A tyrosine on a loop of the target, an N-acetyltransferase domain-containing protein from Actinomycetes, sits among the side chains that this 87-residue minibinder presents from its second helix. The structures and binding outcomes below are all computed, with no affinity measurements behind them.

Target sequence: MSDAPPEQDGSGGGTGNGHPAYEISTDPARLDVDRLHRWLSTDAYWALGRSRDALERALAGSLNFGVYEIGSGSADGGGAQLAYARVITDGATFAWLCDVYVDRAARGRGIGSALVAAVRAHLAPYGLRRIALVTADAHEVYGKHGFTLLTDPALWMTWEAD

Starting binder: GAEEIAEELKELAQERYEERVAEIREAAAARRAAGEDPEEVEADEQRELRFAKRVLVNKIKLVERWYRKGRLENPDDKDELLDIVMQ

Modelled complex:
């Protein structure tokens, strides 16, 4: 089971012009793992306490999307990572979207929605039958990108660790 | 003992949550004073408040789980949990 992202798209205006101030990349070498660990283990309610080792194993087994500032020569280290999403997939039949997180300082810029759109676009050529996620209260955000509630939740079963 | 440590950590989590709520409300008030769209500010504020509450609830669950599993007897685990709670 994966936890779905919080609703990070603040909708504070200032979204979506023709010149994004950020870019999205699946290059794992660009990931700021220290920052990502801090985000997920301390501020993502679904991932609190996730160890560095567990995070690294998850990264190694997943398709990782990072969002980065474009052309930033800032003191934050040019190309600072602003957000993250993780996809577990076999590339052919199914995908699980999880760990979607937008840095608090970057919220309100439409990044969460753009990230979900980028995930959908990246996966589209795979011909997957299903992309699944779990969300506590971001249904409207994901709904804009074609996600719906389960038609028949009774078909789903989980094993839960104690 | 470990029970007292667990209760202290839950109290710290509650205190941190109250601080976070105050920060969220202050940020929203500043946006209103700056003339931002009141519906957008309200929606953003409520999202942040719900998120902060979920963080608190899950911090408490994590403390209780580690207590049940005996992990608070280990000083390294205790220090790790303290760091998580105080974020």
């Amino acid at each position: 089971m994966s936890d779905a992202p919080p609703e990070q798209d603040g909708s504070g205006g200032g979204t979506g012009n023709g010149h994004p101030a950020y870019e999205i990349s699946t290059d794992p070498a660009r990931l700021d793992v220290d920052r990502l660990h801090r985000w997920l283990s301390t501020d993502a309610y679904w991932a609190l306490g996730r160890s560095r080792d567990a995070l690294e194993r998850a990264l190694a087994g997943s398709l990782n999307f990072g969002v980065y500032e474009i052309g930033s020569g800032s003191a934050d280290g040019g190309g600072a990572q602003l957000a993250y999403a993780r996809v577990i997939t076999d590339g052919a039949t199914f995908a699980w979207l999880c760990d979607v997180y937008v840095d608090r300082a970057a919220r309100g810029r439409g990044i969460g929605s753009a990230l979900v759109a980028a995930v959908r676009a990246h996966l589209a050529p795979y011909g997957l039958r299903r992309i699944a996620l779990v969300t506590a209260d971001a249904h409207e955000v994901y709904g804009k990108h074609g996600f719906t509630l389960l038609t028949d939740p009774a078909l789903w079963m989980t094993w839960e660790a104690d | 003992g470990a029970e007292e440590i667990a209760e202290e950590l839950k109290e710290l989590a509650q205190e941190r949550y109250e601080e976070r709520v105050a920060e969220i409300r202050e940020a929203a008030a500043a946006r209103r004073a700056a003339g931002e769209d009141p519906e957008e500010v309200e929606a953003d504020e409520q999202r942040e408040l719900r998120f902060a509450k979920r963080v608190l609830v899950n911090k408490i669950k994590l403390v209780e789980r580690w207590y049940r599993k005996g992990r608070l007897e280990n000083p390294d685990d205790k220090d790790e949990l303290l760091d998580i709670v105080m974020q």

That tyrosine is the target's Y45. Each variant is compared with the reference, meaning the best design so far, beginning with the starting binder. Swaps are always in the binder.

## Variant 1: R20->N/R47->S/R54->V

On helix 1, R20 lies against the target's like-charged R104. On helix 2, R47 grazes target E7 and D9, while R54 rests on target Y45 and A136 and forms a salt bridge with D137. With all three swapped, binding should weaken.

No reliable pose emerges. A short valine probably covers less of the target than R54 does, but the blame cannot be divided among the swaps.

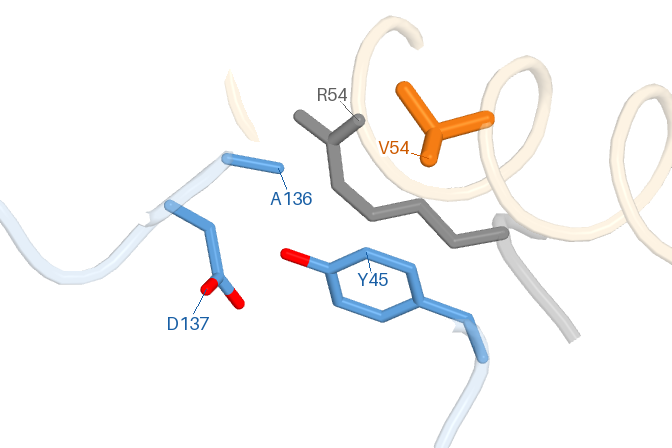
R54->V beside target Y45, A136 and D137, with the old side chain gray, the new one orange and target residues blue. In every panel, a dashed line is a polar contact in that particular model; only those that persist from model to model count as bonds in the text.

## Variant 2: F51->T

F51, midway along helix 2, nestles against the target's P6, D43, Y45 and W46. Change it to threonine, and what follows is a large predicted loss of binding.

The complex is too uncertain to read new contacts from. A small polar side chain presumably cannot fill the space the ring occupies beside the target's aromatics.

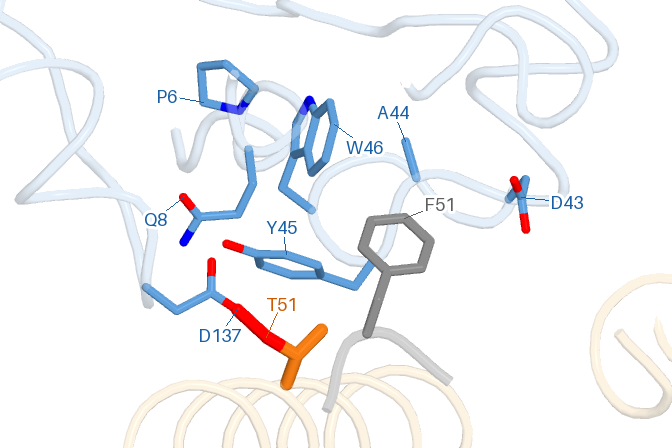
F51->T with target residues including D43, Y45 and W46.

## Variant 3: R20->W

The binder's R20 touches target R104 and also sits near the positive charge of R107. Compared with the reference, tryptophan here is predicted to reduce affinity sharply.

The binder has no dependable placement. Removing a repulsive charge sounds helpful, but the rigid indole may be too bulky for this spot.

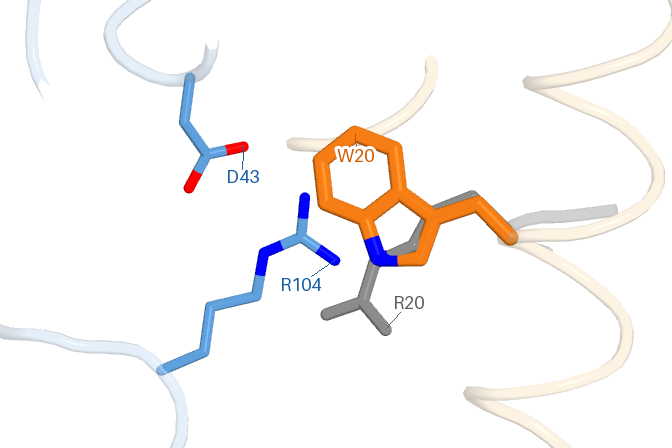
R20->W near target D43 and R104.

## Variant 4: L62->V

L62, late in helix 2, leans on the target's L48. When valine takes its place, binding should become much weaker.

No convincing pose remains. Valine is still hydrophobic, but it is shorter and less suited to a helix, so it likely fails to preserve the leucine pairing.

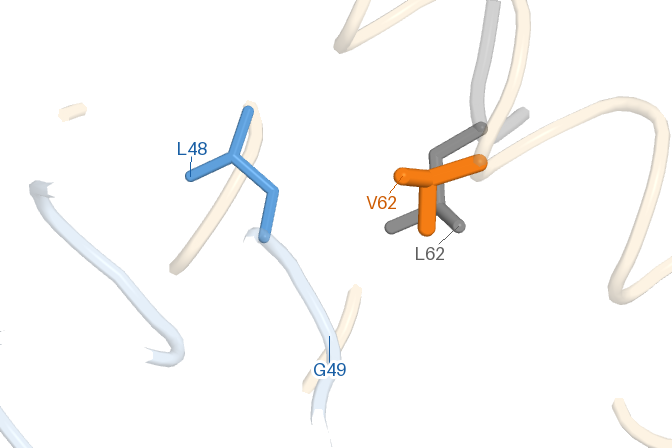
L62->V next to target L48 and G49.

## Variant 5: R54->E

Here R54 changes alone, from an arginine that covers target Y45 and A136 and pairs with D137 to a glutamate. The predicted result is severe impairment.

New contacts cannot be assigned with confidence. The likely trouble is a negative charge facing the target's D137, turning attraction into repulsion. The starting binder remains the reference.

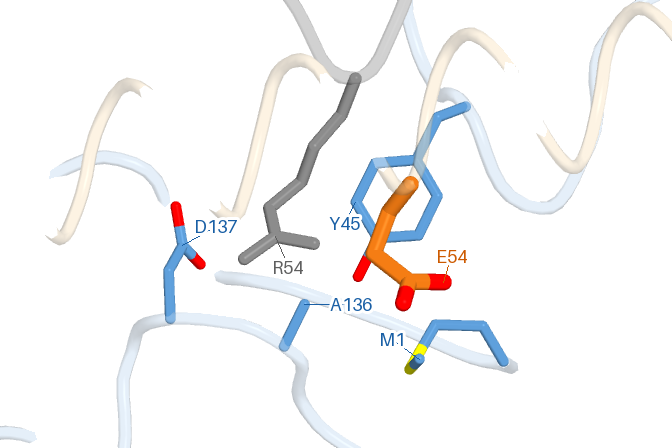
R54->E with target residues including Y45, A136 and D137.

## Variant 6: Q87->N

Q87, the binder's last residue, rests against T42 on a target helix. Shortening it to asparagine is predicted to enhance affinity, and this becomes the reference.

N87 keeps that packing and hydrogen-bonds to target R38 and T42, including the T42 backbone. Elsewhere, binder N58 gains a hydrogen bond to the backbone of target Y45. The shorter side chain seems to hold the same amide at a better distance from its partners.

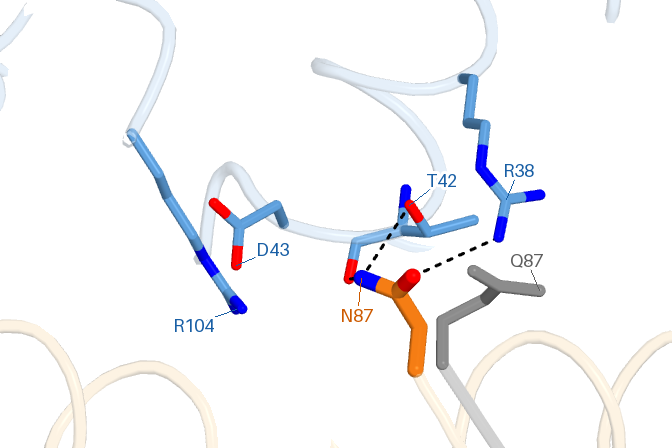
Q87->N with target residues including R38 and T42.

## Variant 7: E48->Y

E48 on helix 2 forms a salt bridge with the target's R107. With tyrosine there, the hold on the target should loosen, so E48 stays.

Y48 packs against and hydrogen-bonds to target E7 instead, and binder R54 loses its packing and salt bridge with target D137. A contact near the target's N-terminus is apparently a poor trade for those charge pairs.

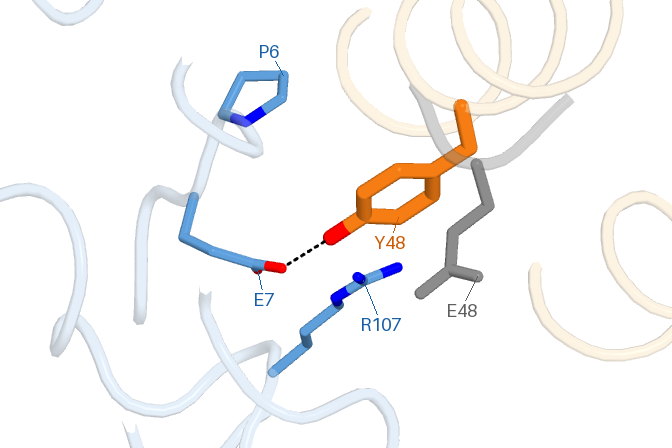
E48->Y among target P6, E7 and R107.

## Variant 8: R31->L

R31 on helix 1 has no lasting contact with the target. It becomes leucine, with essentially no net effect on predicted binding.

L31 makes no lasting contact either, which probably explains the tolerance. Binder R47 picks up a hydrogen bond to the backbone of target P6, without evident benefit. The swap is not kept.

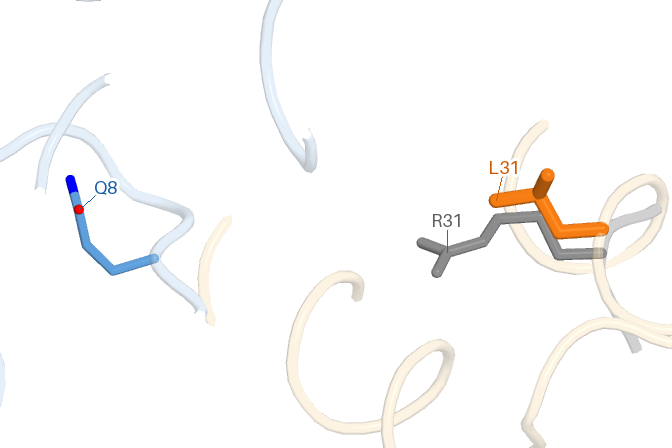
R31->L shown with target Q8.

## Variant 9: V55->I

V55 on helix 2 only brushes the target's D43, Y45 and L48. Isoleucine is predicted to leave affinity about where it is, and the reference stands.

I55 settles against target D43 and Y45, and binder E48 gains a salt bridge to target R104. Meanwhile, binder R20 and R54 lose packing on target R104 and D137, respectively. The gains and losses may simply cancel.

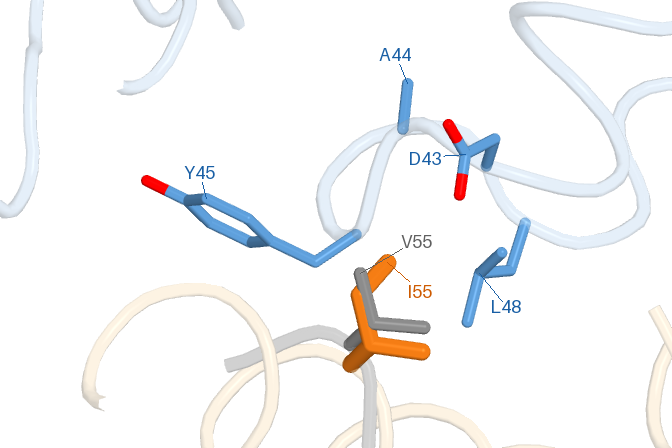
V55->I beside target D43, A44, Y45 and L48.

## Variant 10: A52->S

A52 on helix 2 makes no consistent contact with the target. When it becomes serine, binding should strengthen greatly, making this the new reference.

The added hydroxyl hydrogen-bonds to target R104. That arginine also gains a salt bridge with binder E48, and binder F51 now packs against both it and target Y101, although N87 loses its backbone hydrogen bond. Plausibly, serine holds R104 where neighboring binder residues can engage it too, which would explain so much gain from one oxygen atom.

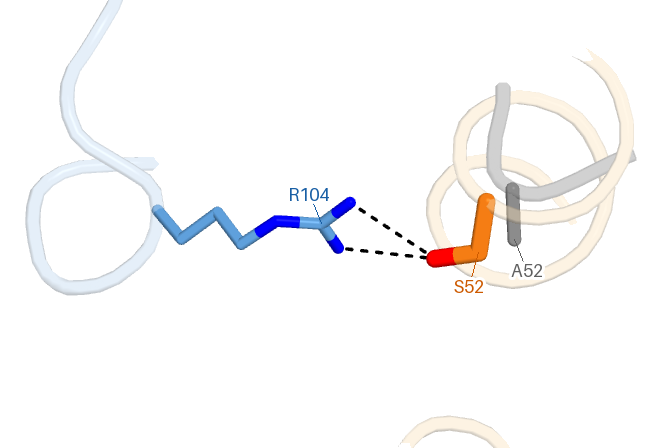
A52->S next to target R104.

## Variant 11: E40->D/E48->D/R54->M

Along helix 2, E40 skims target G10, E48 pairs with target R104 and R107, and R54 spans target Y45, A136 and D137. Swapping all three brings a steep drop in predicted binding, and none is kept.

D40 has no steady partner, and D48 merely grazes target Q8. M54 still covers Y45 and A136 but cannot form the salt bridge, and binder F51 loses target Y101 and R104. Aspartate may be too short to reach the target arginines, though its share of the damage is not isolated.

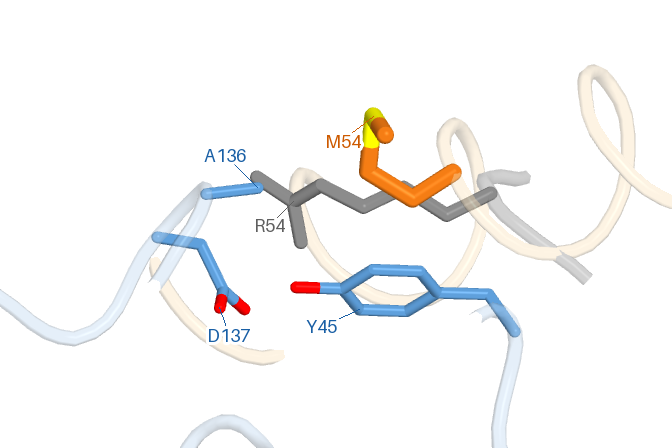
R54->M beside target Y45, A136 and D137.

## Variant 12: D44->T

D44, a helical turn before E48 on the binder, lightly touches the target's G108. Threonine is predicted to roughly preserve affinity, so the reference is unchanged.

T44 finds no regular partner, and binder R47 comes off target Q8. Neither small side chain appears to contribute much at position 44.

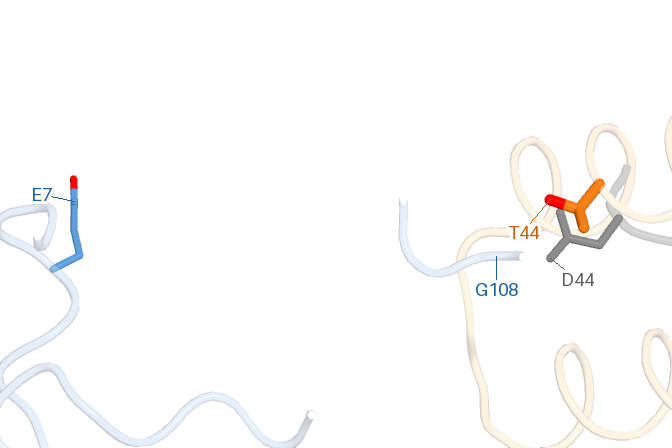
D44->T near target E7 and G108.

## Variant 13: D44->F

The same D44, just within reach of target G108, now becomes phenylalanine. Contact with the target should strengthen, and the swap is carried forward.

F44 lies against target R107 and G108, while binder R47 again loses Q8. The ring probably spans a gap that aspartate and threonine leave open. An arginine's long side chain and a glycine's exposed backbone both offer surfaces an aromatic can rest on.

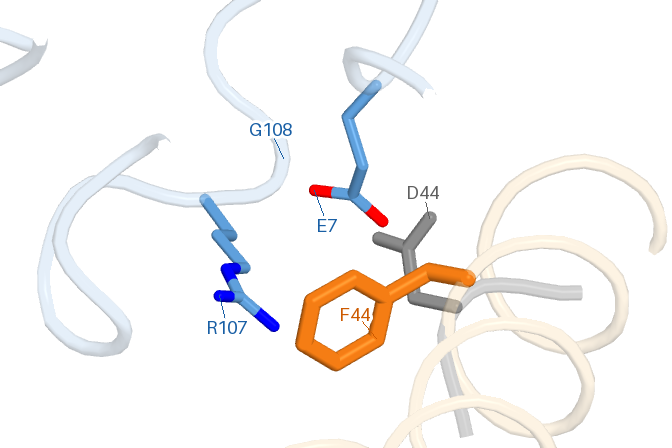
D44->F with target E7, R107 and G108.

## Variant 14: R20->L/R54->Y/R65->K

In the current reference, R20 forms a salt bridge with target D43 but presses against the like-charged R104. R54 contacts target Y45 and A136 and pairs with D137, while R65 on helix 2 has no steady contact. Together, the swaps improve predicted binding and give a new reference.

L20 only brushes target R104, and K65 just reaches target D162. Y54 keeps the packing on Y45, A136 and D137 without the salt bridge. Binder R50 now packs against D137 and hydrogen-bonds to its backbone, while binder N58 loses its hydrogen bond to Y45.

Position 54 evidently need not be positive in this setting. Aromatic packing and less repulsion near R104 may both help, but no single swap can take the credit.

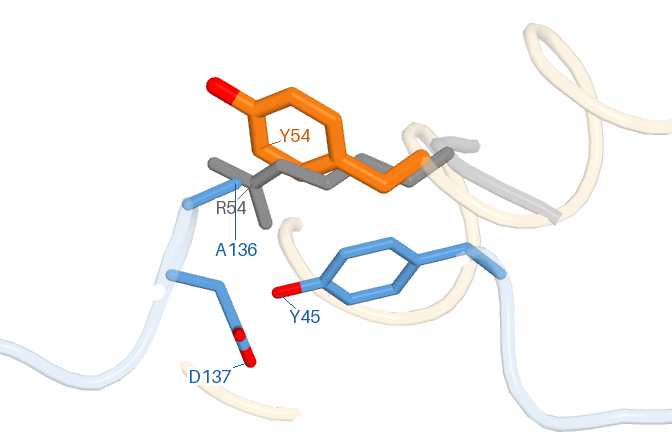
R54->Y beside target Y45, A136 and D137.

## Variant 15: F51->L/N58->G/L62->K

By now F51 touches the target's D43, Y45, W46, Y101, R104 and R107. Farther along helix 2, N58 rests on target Y45 and L62 on target L48. This combination is predicted to reduce affinity drastically and is dropped.

There is no trustworthy pose to inspect. Any of the swaps could contribute: leucine lacks the broad ring, glycine removes a side chain and loosens helices, and lysine brings charge to a hydrophobic contact.

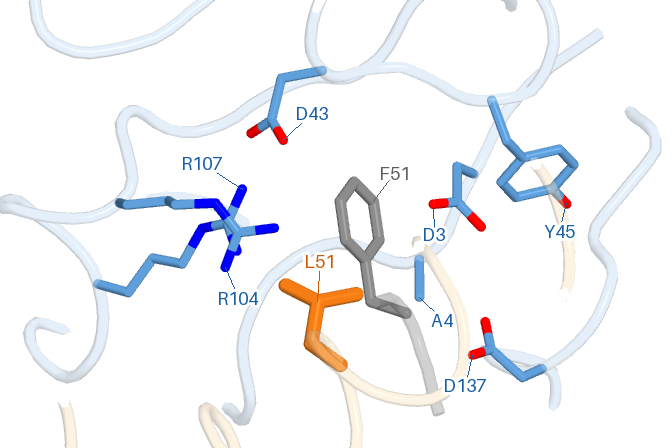
F51->L with target residues including D43, Y45, R104 and R107.

## Variant 16: N58->V

This time the binder's N58, which lies against target Y45, changes alone. With valine in its place, binding should weaken greatly, so asparagine stays.

The pose is uncertain, so contacts cannot explain the loss. Valine branches close to the backbone and may fit poorly against the tyrosine, or the polar amide may matter even without a steady hydrogen bond.

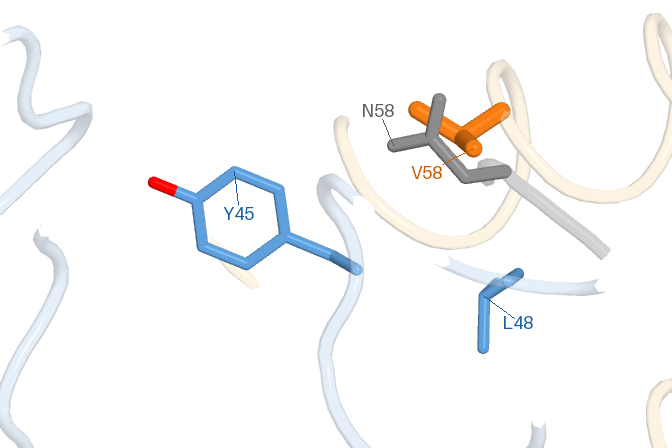
N58->V near target Y45 and L48.

## The best design and what the target wants

Variant 14 is the best overall, with a confidently modelled interface and far better predicted binding than the start. It carries R20->L/D44->F/A52->S/R54->Y/R65->K/Q87->N.

Final binder: GAEEIAEELKELAQERYEELVAEIREAAAARRAAGEDPEEVEAFEQRELRFSKYVLVNKIKLVEKWYRKGRLENPDDKDELLDIVMN

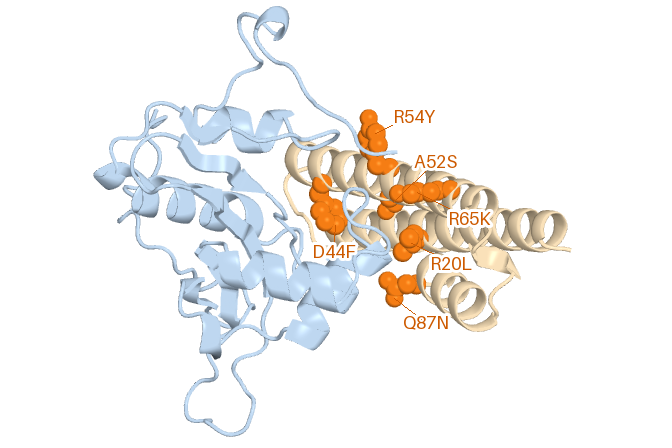
The final complex, with the target pale blue, the binder pale orange and side chains that differ from the start as orange spheres.

The predictions favor a helix that packs closely around the target's Y45 loop. That means phenylalanine at binder position 51, asparagine at 58 and a full-length leucine at 62 against target L48. Position 54 suits a large side chain, such as tyrosine or arginine, that covers target Y45 and A136 and is compatible with D137.

Around the target's R104 and R107, they favor glutamate at 48 for salt bridges, serine at 52 for a hydrogen bond and an aromatic ring at 44 for packing. At the binder's C-terminus, a short amide at 87 suits target R38 and T42.

They disfavor small, beta-branched replacements at 51, 58 and 62, a negative charge at 54, tryptophan at 20 and giving up the glutamate at 48. Extra hydrophobicity alone, as tried at 31 and 55, is expected to make little difference.